# A helical minibinder against a Crp/Fnr family regulator

The surface this binder covers is largely helical. It runs from a hydrophobic patch bordered by charged side chains, along the target's C-terminal helix, with loops lining one side. The target is a Crp/Fnr family transcriptional regulator from Hyphomicrobiales, possibly just one domain of it, and the binder has 69 residues. Every structure and binding outcome described here is computed, not measured.

Target sequence: MSLDDDIAFFRQVPLFAALDKEAVRILAIGAETRSFQSGSILFYAGELADGGYIVLEGSLSLESGTYAEDKGRVVGPGTLIGELAMLTDMVWQFTAVAREPVTVVRVTRNLFRKMLEGYPAAAVALRDLFAKRLDGWQGELNAVKKMMEKGSR

Starting binder: MPDVDRLIARASKTLRGIARAAIELLKKIRESKDPANKKKLKRLRKRLKRLLFRSGIPRSVLEKYLAEN

Here is the predicted structure of the unmutated complex.
Amino acid sequence: MSLDDDIAFFRQVPLFAALDKEAVRILAIGAETRSFQSGSILFYAGELADGGYIVLEGSLSLESGTYAEDKGRVVGPGTLIGELAMLTDMVWQFTAVAREPVTVVRVTRNLFRKMLEGYPAAAVALRDLFAKRLDGWQGELNAVKKMMEKGSR
Amino acid sequence: MPDVDRLIARASKTLRGIARAAIELLKKIRESKDPANKKKLKRLRKRLKRLLFRSGIPRSVLEKYLAEN
């Protein structure tokens, strides 16, 4: 398919929709396409995440296996996995299993940083989006702290 | 202005801080012996473990937690 088609696909991802076409072009040119058979494991929970994946075709099951309420989530085309892993060192929080033949596009941390360095305005545009993600986790932590403090007064 | 470096540094610092605080709270829950709150403490432990693993905490912080348990 054309580069313009690849750029349009990337812009379906909400995080990338905030970027100029030229910034997305860097990602589309540098990203790596990978295919997996049904039942294949893309990554295990606890392994180092050095970038993100976007589902191009097919579907993945994201399985924690640790908590009963986390029975797994199915994600399909246009879903970005590993949003913060494109910025900083993280580990995978879920095991990703191909539910059917799946094709993904890999955006490494190095590629994402290269894009941000070439388009500093992209870093400004993304700052609020990433801040919201981190605020959500901080809020969850604060809620636990407050519940523990109620018991001790 | 190196806005990229600032974005990366802020995200990394905040994530590490969140992960460390979650681990410290897990330690406090493990040390708690309050039977009146046993069900609440079990629920809180589950939330903190989920936060620790689902957020994709930094490898260095996760390795410290695993080594202690």
């Amino acid at each position: 398919m054309s580069l313009d088609d690849d750029i349009a696909f990337f812009r379906q991802v909400p995080l990338f929709a905030a970027l100029d076409k030229e910034a997305v072009r860097i990602l589309a040119i540098g990203a790596e396409t990978r295919s997996f058979q049904s039942g294949s494991i893309l990554f295990y929970a606890g392994e180092l995440a050095d970038g993100g994946y976007i589902v191009l075709e097919g579907s993945l099951s994201l399985e924690s296996g640790t908590y009963a309420e986390d029975k797994g989530r199915v994600v399909g085309p246009g879903t970005l996995i590993g949003e913060l892993a494109m910025l900083t060192d993280m580990v995978w929080q879920f095991t990703a299993v191909a539910r059917e033949p799946v094709t993904v596009v890999r955006v490494t941390r190095n590629l994402f940083r290269k894009m941000l360095e070439g388009y500093p305005a992209a870093a400004v545009a993304l700052r609020d989006l990433f801040a919201k993600r981190l605020d959500g986790w901080q809020g969850e932590l604060n809620a636990v702290k407050k519940m523990m403090e109620k018991g001790s007064r | 202005m190196p806005d990229v470096d600032r974005l990366i540094a802020r995200a990394s610092k905040t994530l590490r801080g969140i992960a460390r605080a979650a681990i410290e709270l897990l330690k406090k829950i493990r040390e708690s012996k309050d039977p009146a709150n046993k069900k609440k403490l079990k629920r809180l432990r589950k939330r903190l473990k989920r936060l620790l693993f689902r957020s994709g905490i930094p490898r260095s912080v996760l390795e410290k937690y695993l080594a202690e348990n």

At the outset, the binder's first helix stretches from the patch around the target's L87, L116 and F130, past W137 and L141, to M148. Its second helix runs back alongside, from the target's M147 and V144 toward the loops carrying Y67 and V91. Mutations are always in the binder, and the residues they contact are the target's. Each design is made from and compared with the parent, the best design up to that point.

## L44E

L44, in the binder's second helix, rests against the target's V144 and M147. With glutamate here, predicted affinity is lower. E44 still reaches both residues, while contacts shift at the far end of the binder's first helix. A carboxylate is probably a less suitable neighbour for these nonpolar side chains in this parent, though the local contacts alone do not explain the loss.

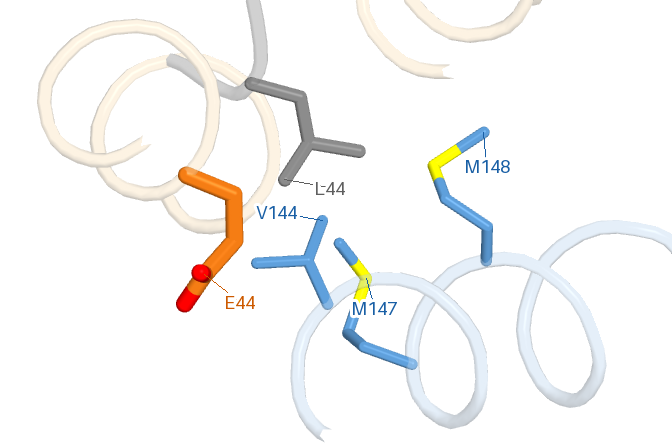
L44E beside the target's V144, M147 and M148, with the old side chain in gray, the new one in orange and target residues in blue. Dashes in these pictures mark polar contacts in a single prediction; a bond that most other predictions lack is treated as absent in the text.

## L44T

The same leucine, lying on V144 and M147, now becomes threonine. This design underperforms in silico. No reliable binding pose emerges, so there are no new contacts to inspect. Threonine is shorter, more polar and less comfortable in a helix, and any of these could contribute.

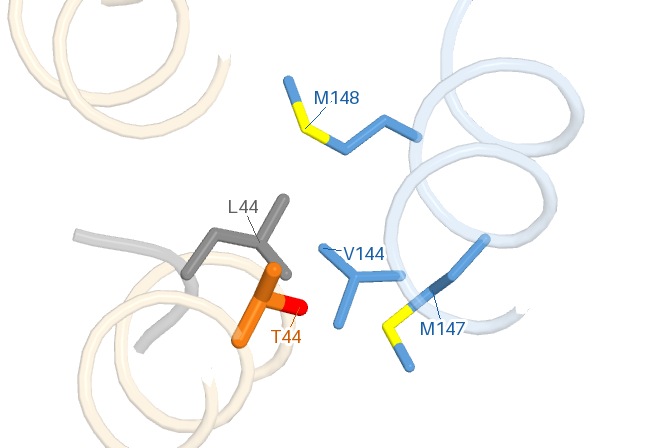
L44T with the target's V144, M147 and M148.

## L48R

One turn along the second helix, L48 also leans on the target's V144. Arginine makes a far poorer predicted binder, and the model cannot place it with confidence. The likely trouble is a long, charged side chain at a close nonpolar contact, where it would be hard both to fit and to keep hydrated.

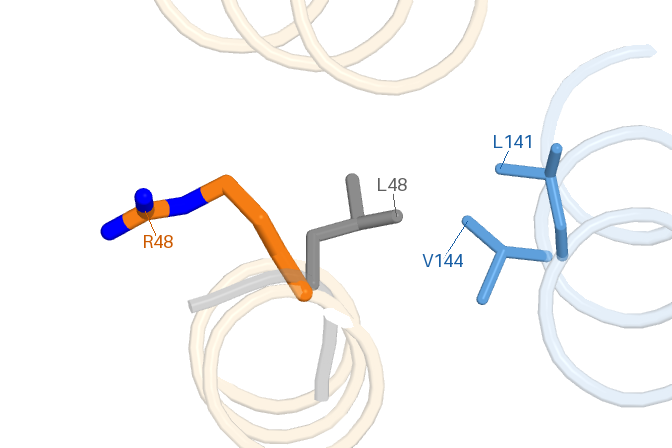
L48R, laid onto the parent's pose, with the target's L141 and V144.

## F53D

F53, late in the second helix, only grazes the target's Y67 and Q93. The modelled interaction gets weaker with aspartate. D53 touches A68 instead, and at a distance the binder's L7 loses L87 and F130. Aspartate is a poor helix former and puts negative charge near a loop that carries the target's E69, so the cost may come from what is added more than from the missing ring.

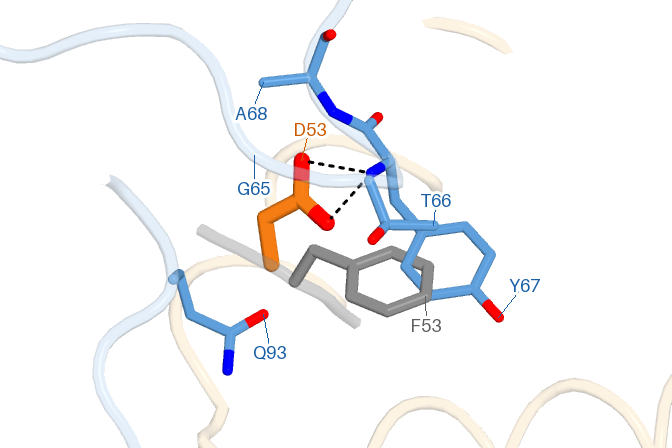
F53D with the target's G65, T66, Y67, A68 and Q93.

## K46V + F53G + R59W

None of these residues is much engaged: K46 has no consistent partner, F53 brushes Y67 and Q93, and R59, in the third helix, skims V91. Together the mutations are predicted to impair binding, and the pose becomes uncertain. Valine and glycine could both loosen the second helix, but the three effects cannot be separated.

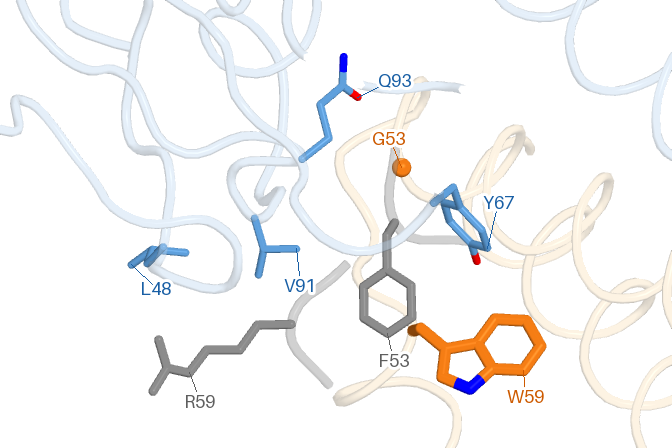
F53G and R59W, laid onto the parent's pose, with the target's L48, Y67, V91 and Q93.

## I18S

I18 sits midway along the first helix, against the target's W137 and Q138. The serine variant is a poorer predicted binder, with no dependable docking arrangement. A small hydroxyl side chain presumably leaves uncovered the nonpolar surface that isoleucine buries beside the tryptophan.

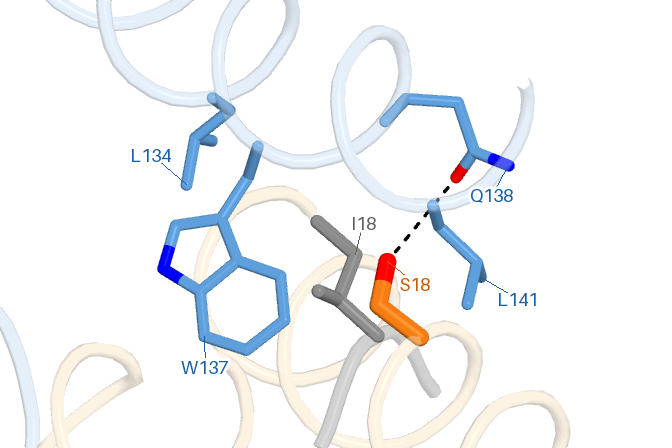
I18S with the target's L134, W137, Q138 and L141.

## D5E + L25Q + R59K

In the parent, D5 forms a salt bridge with the target's R113, L25 lies against K145 and M148, and R59 hardly reaches V91. Predicted affinity is lower for this combination. E5 loses the bridge and sits near the like-charged E117, Q25 keeps the leucine's partners with a more polar side chain, and K59 has no lasting contact. Charge repulsion and poorer hydrophobic burial are both plausible, and neither is tested alone.

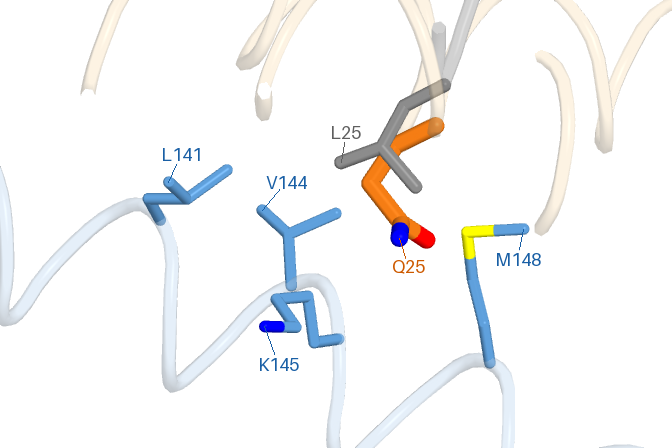
L25Q with the target's L141, V144, K145 and M148.

## L48P

The leucine facing the target's V144 is replaced by proline, within the second helix. The design outperforms the parent in silico and becomes the new parent. P48 touches L141 as well as V144. Elsewhere, the binder's I18 gains L134 and its S12 hydrogen-bonds to T88, while some other contacts disappear.

Proline usually strains a helix, but it is compact and nonpolar and may let this one settle a little differently. With so many small shifts, the gain cannot be pinned on the ring's own contacts.

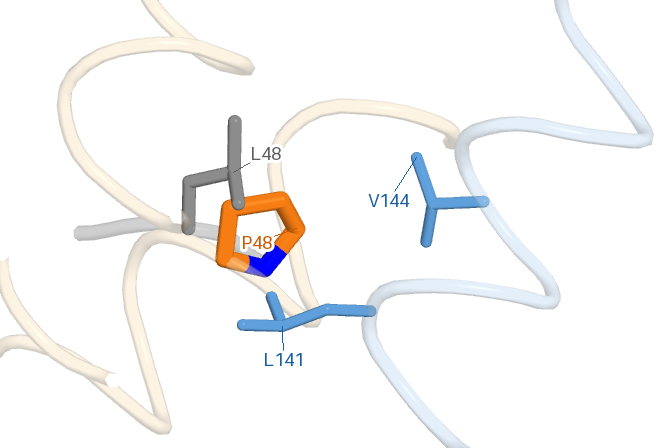
L48P with the target's L141 and V144.

## L51K

L51, in the second helix, nestles against the target's W137 and L141. With lysine, the modelled interaction gets much weaker, and no trustworthy pose remains. Both binder helices converge on this part of the target, so the lysine would probably have to bury its charge in the middle of the interface.

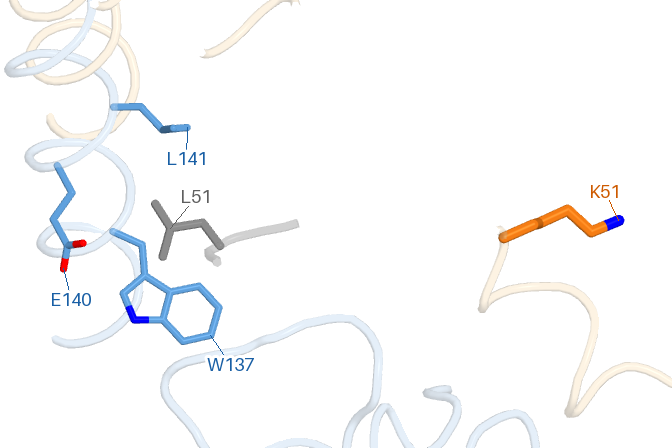
L51K, laid onto the parent's pose, with the target's W137, E140 and L141.

## L7F

Near the start of the first helix, L7 contacts A123 and R127 in the current parent. Phenylalanine is predicted to improve binding, and the mutation is carried forward. F7 reaches L87, L116, L126 and F130 while keeping R127. The patch seems to have more room than leucine fills, and a broad aromatic ring suits its aliphatic and aromatic lining.

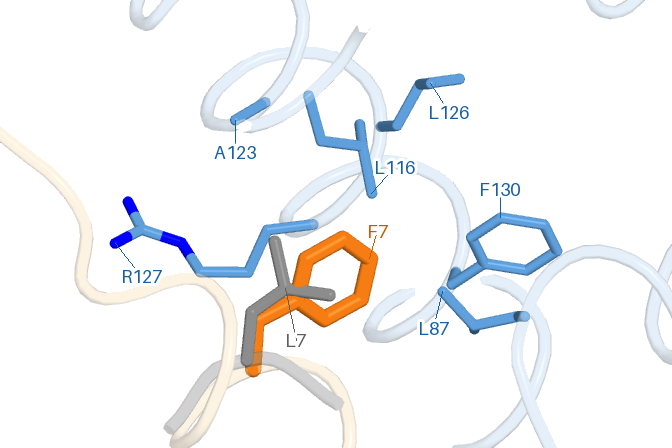
L7F with the target's L87, L116, A123, L126, R127 and F130.

## L15D

L15 extends from the first helix to the target's L84 and W137. The aspartate variant underperforms by a wide margin in silico and cannot be docked convincingly. Aspartate lacks the leucine's shape and reach, and it would likely pay heavily for shedding water between two hydrophobic side chains.

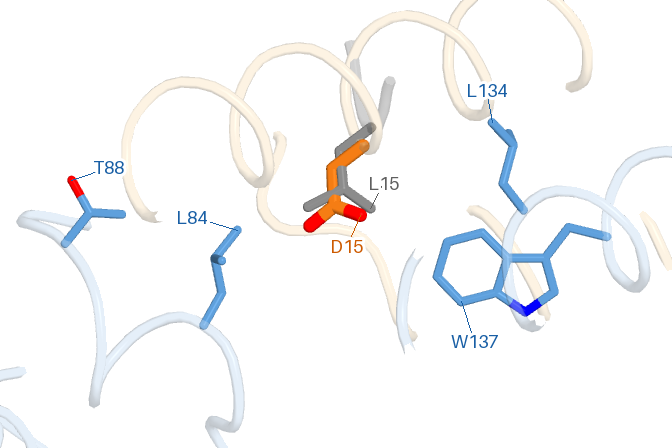
L15D with the target's L84, T88, L134 and W137.

## F53A

In this parent, F53 lies against the target's Q93 and F94. Trimming it to alanine leaves predicted affinity about the same, so the parent is retained. A53 still touches Q93. The ring evidently adds little, and alanine, unlike the aspartate tried earlier, is uncharged and favors a helix.

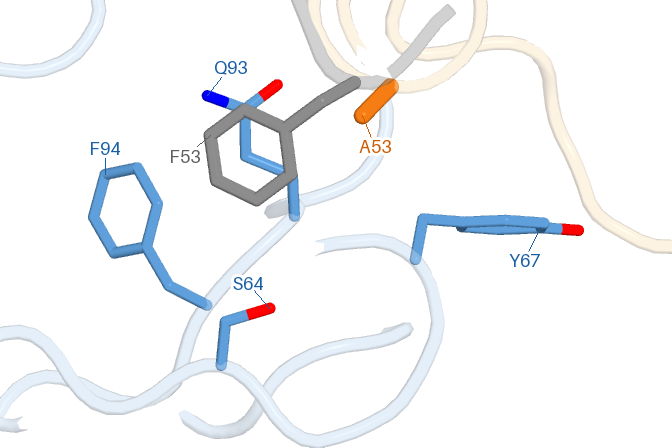
F53A with the target's S64, Y67, Q93 and F94.

## A11I + F53A + S55T

A11, in the first helix, only just reaches the target's L87 and L134. In the second helix, F53 meets Q93 and F94, and S55 brushes M90. The triple mutant is a better predicted binder and takes over as parent.

I11 now fits against L87, F130 and L134, A53 touches Y67, and T55 makes only glancing contact with M90 and W137. Since F53A alone is neutral, filling the hydrophobic space at position 11 is the most attractive explanation, although a contribution from S55T cannot be excluded.

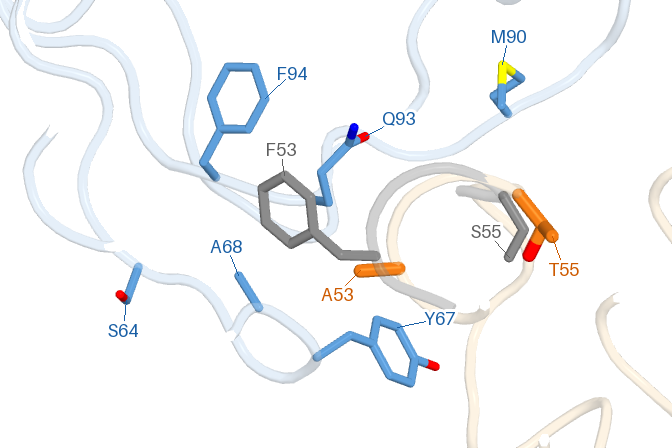
F53A and S55T with the target's S64, Y67, A68, M90, Q93 and F94.

## R50P

R50, in the second helix, now forms a salt bridge with the target's E140. Predicted affinity is lower with proline, which makes no sustained contact with the target. Losing the charge pair is a likely cause. A second proline so close to the binder's P48 may also be more than the helix can absorb.

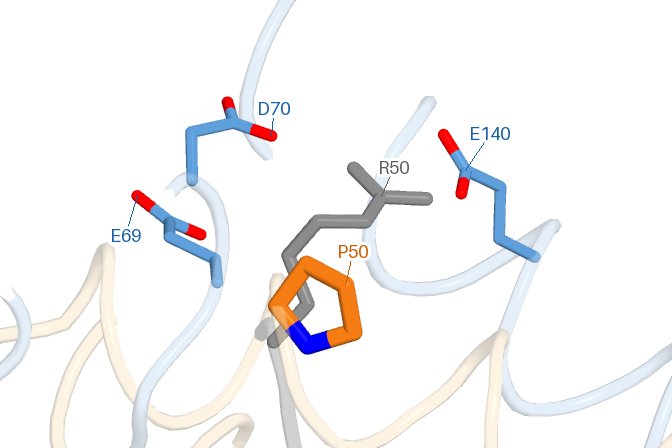
R50P with the target's E69, D70 and E140.

## L15I + A22L + K49F

L15 contacts the target's L84, L134 and W137, A22 sits against L141, and K49 lightly touches Y67. These mutations together are predicted to impair binding severely. I15 keeps only W137, L22 stays on L141, and F49 lies against Y67, while the binder's I11 loses L87 and its I18 loses L134.

Isoleucine branches close to the backbone and may not reach where leucine does, or the larger residue at 22 may push the helix off its seat. The design cannot distinguish these, but it shows that extra hydrophobicity is not enough.

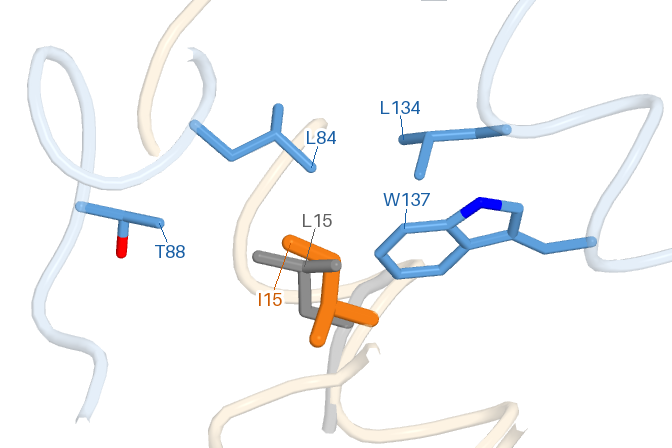
L15I with the target's L84, T88, L134 and W137.

## L44E + P48L + E63K

L44 rests on the target's V144 and M147, P48 touches L141 and V144, and E63, in the third helix, has no regular partner. The design performs about as well as the parent in silico and is not adopted. E44 keeps both contacts, L48 retains only V144, and K63 stays unengaged.

L44E is costly in the starting design, yet the combination shows no net penalty. A new salt bridge from the binder's R54 to E140 might compensate, or the remodelled first helix might make position 44 matter less.

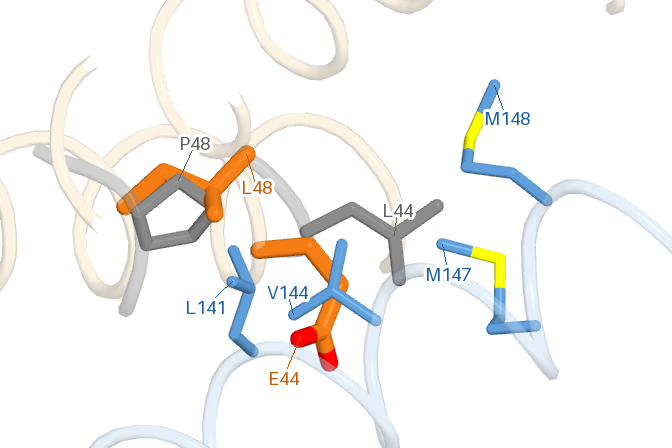
L44E and P48L with the target's L141, V144, M147 and M148.

## P48L

Here the proline touching L141 and V144 reverts to leucine on its own. The modelled interaction is essentially unchanged, and the parent keeps P48. L48 contacts only V144. The binder's K40 regains its hydrogen bond to the backbone of M147, while its L15 and I18 lose L134. The two arrangements appear to be an even trade, so the earlier advantage of proline seems to depend on the surrounding sequence.

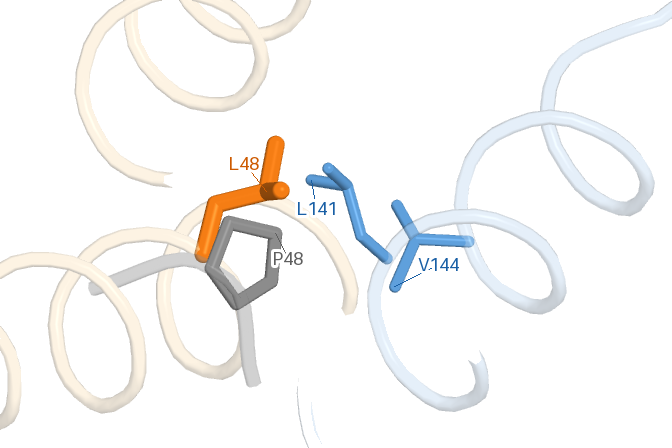
P48L with the target's L141 and V144.

## G56N

G56, in the loop after the second helix, makes a backbone-to-backbone hydrogen bond with the target's V91. Asparagine gives a poorer predicted binder. The hydrogen bond survives and N56 adds a contact with M90, but the binder's I11 loses L87. Glycine may allow a close approach that a side chain disturbs, though the local contacts do not show why.

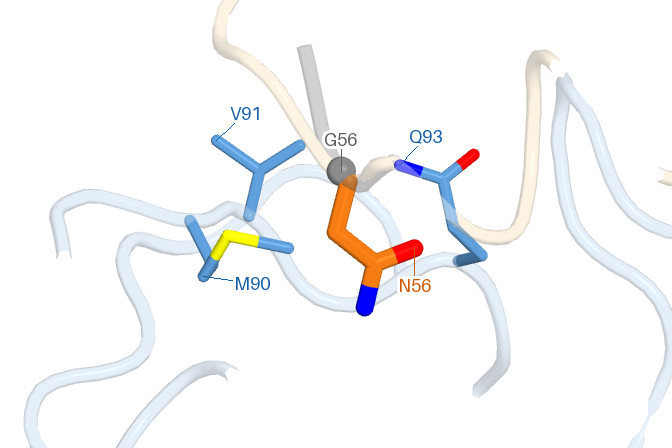
G56N with the target's M90, V91 and Q93.

## I11L

I11 occupies the space bounded by the target's L87, F130 and L134. Swapping it for leucine makes no appreciable difference to predicted affinity, and isoleucine stays. L11 keeps those partners and adds L84, while the binder's F7 loses L116 and its I8 loses L87. This site apparently accepts either branching pattern in a nonpolar side chain of this size.

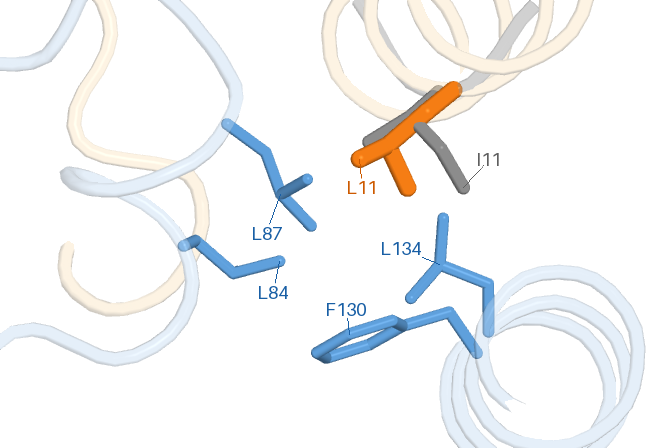
I11L with the target's L84, L87, F130 and L134.

## The final design

The best design carries L7F + A11I + L48P + F53A + S55T. It is a far better predicted binder than the starting sequence, and its interface is modelled with confidence.

Final binder: MPDVDRFIARISKTLRGIARAAIELLKKIRESKDPANKKKLKRLRKRPKRLLARTGIPRSVLEKYLAEN

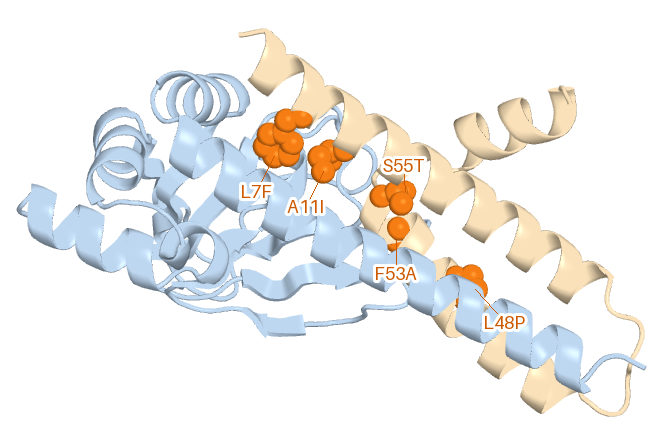
The whole final complex, with the target in pale blue, the binder in pale orange and the side chains that differ from the start as orange spheres.

## What this target wants from a binder

The predictions favor a continuous hydrophobic face along the binder's first helix. That means an aromatic ring at 7 for the patch formed by the target's L87, L116 and L126, and isoleucine or leucine at 11 against F130 and L134. The binder's L15, I18 and L51 surround the target's W137 and appear to form the core. Charge at 15 or 51 carries a large predicted penalty, and serine at 18 is also unfavorable.

Along the target's L141 to M148, the models favor nonpolar partners. Leucine and proline both serve at binder position 48, whereas arginine is strongly disfavored. Leucine is the safer choice at 44, although glutamate is tolerated in one combination. The evidence for leucine at 25 comes only from a combined design.

At the margins, the predictions support keeping the binder's R50 opposite the target's E140, G56 against the backbone of V91 and, less certainly, D5 opposite R113. Position 53 can be as small as alanine, but aspartate is best avoided. Added bulk seems useful where the target leaves nonpolar space unfilled, and risky where the helices already sit closely together.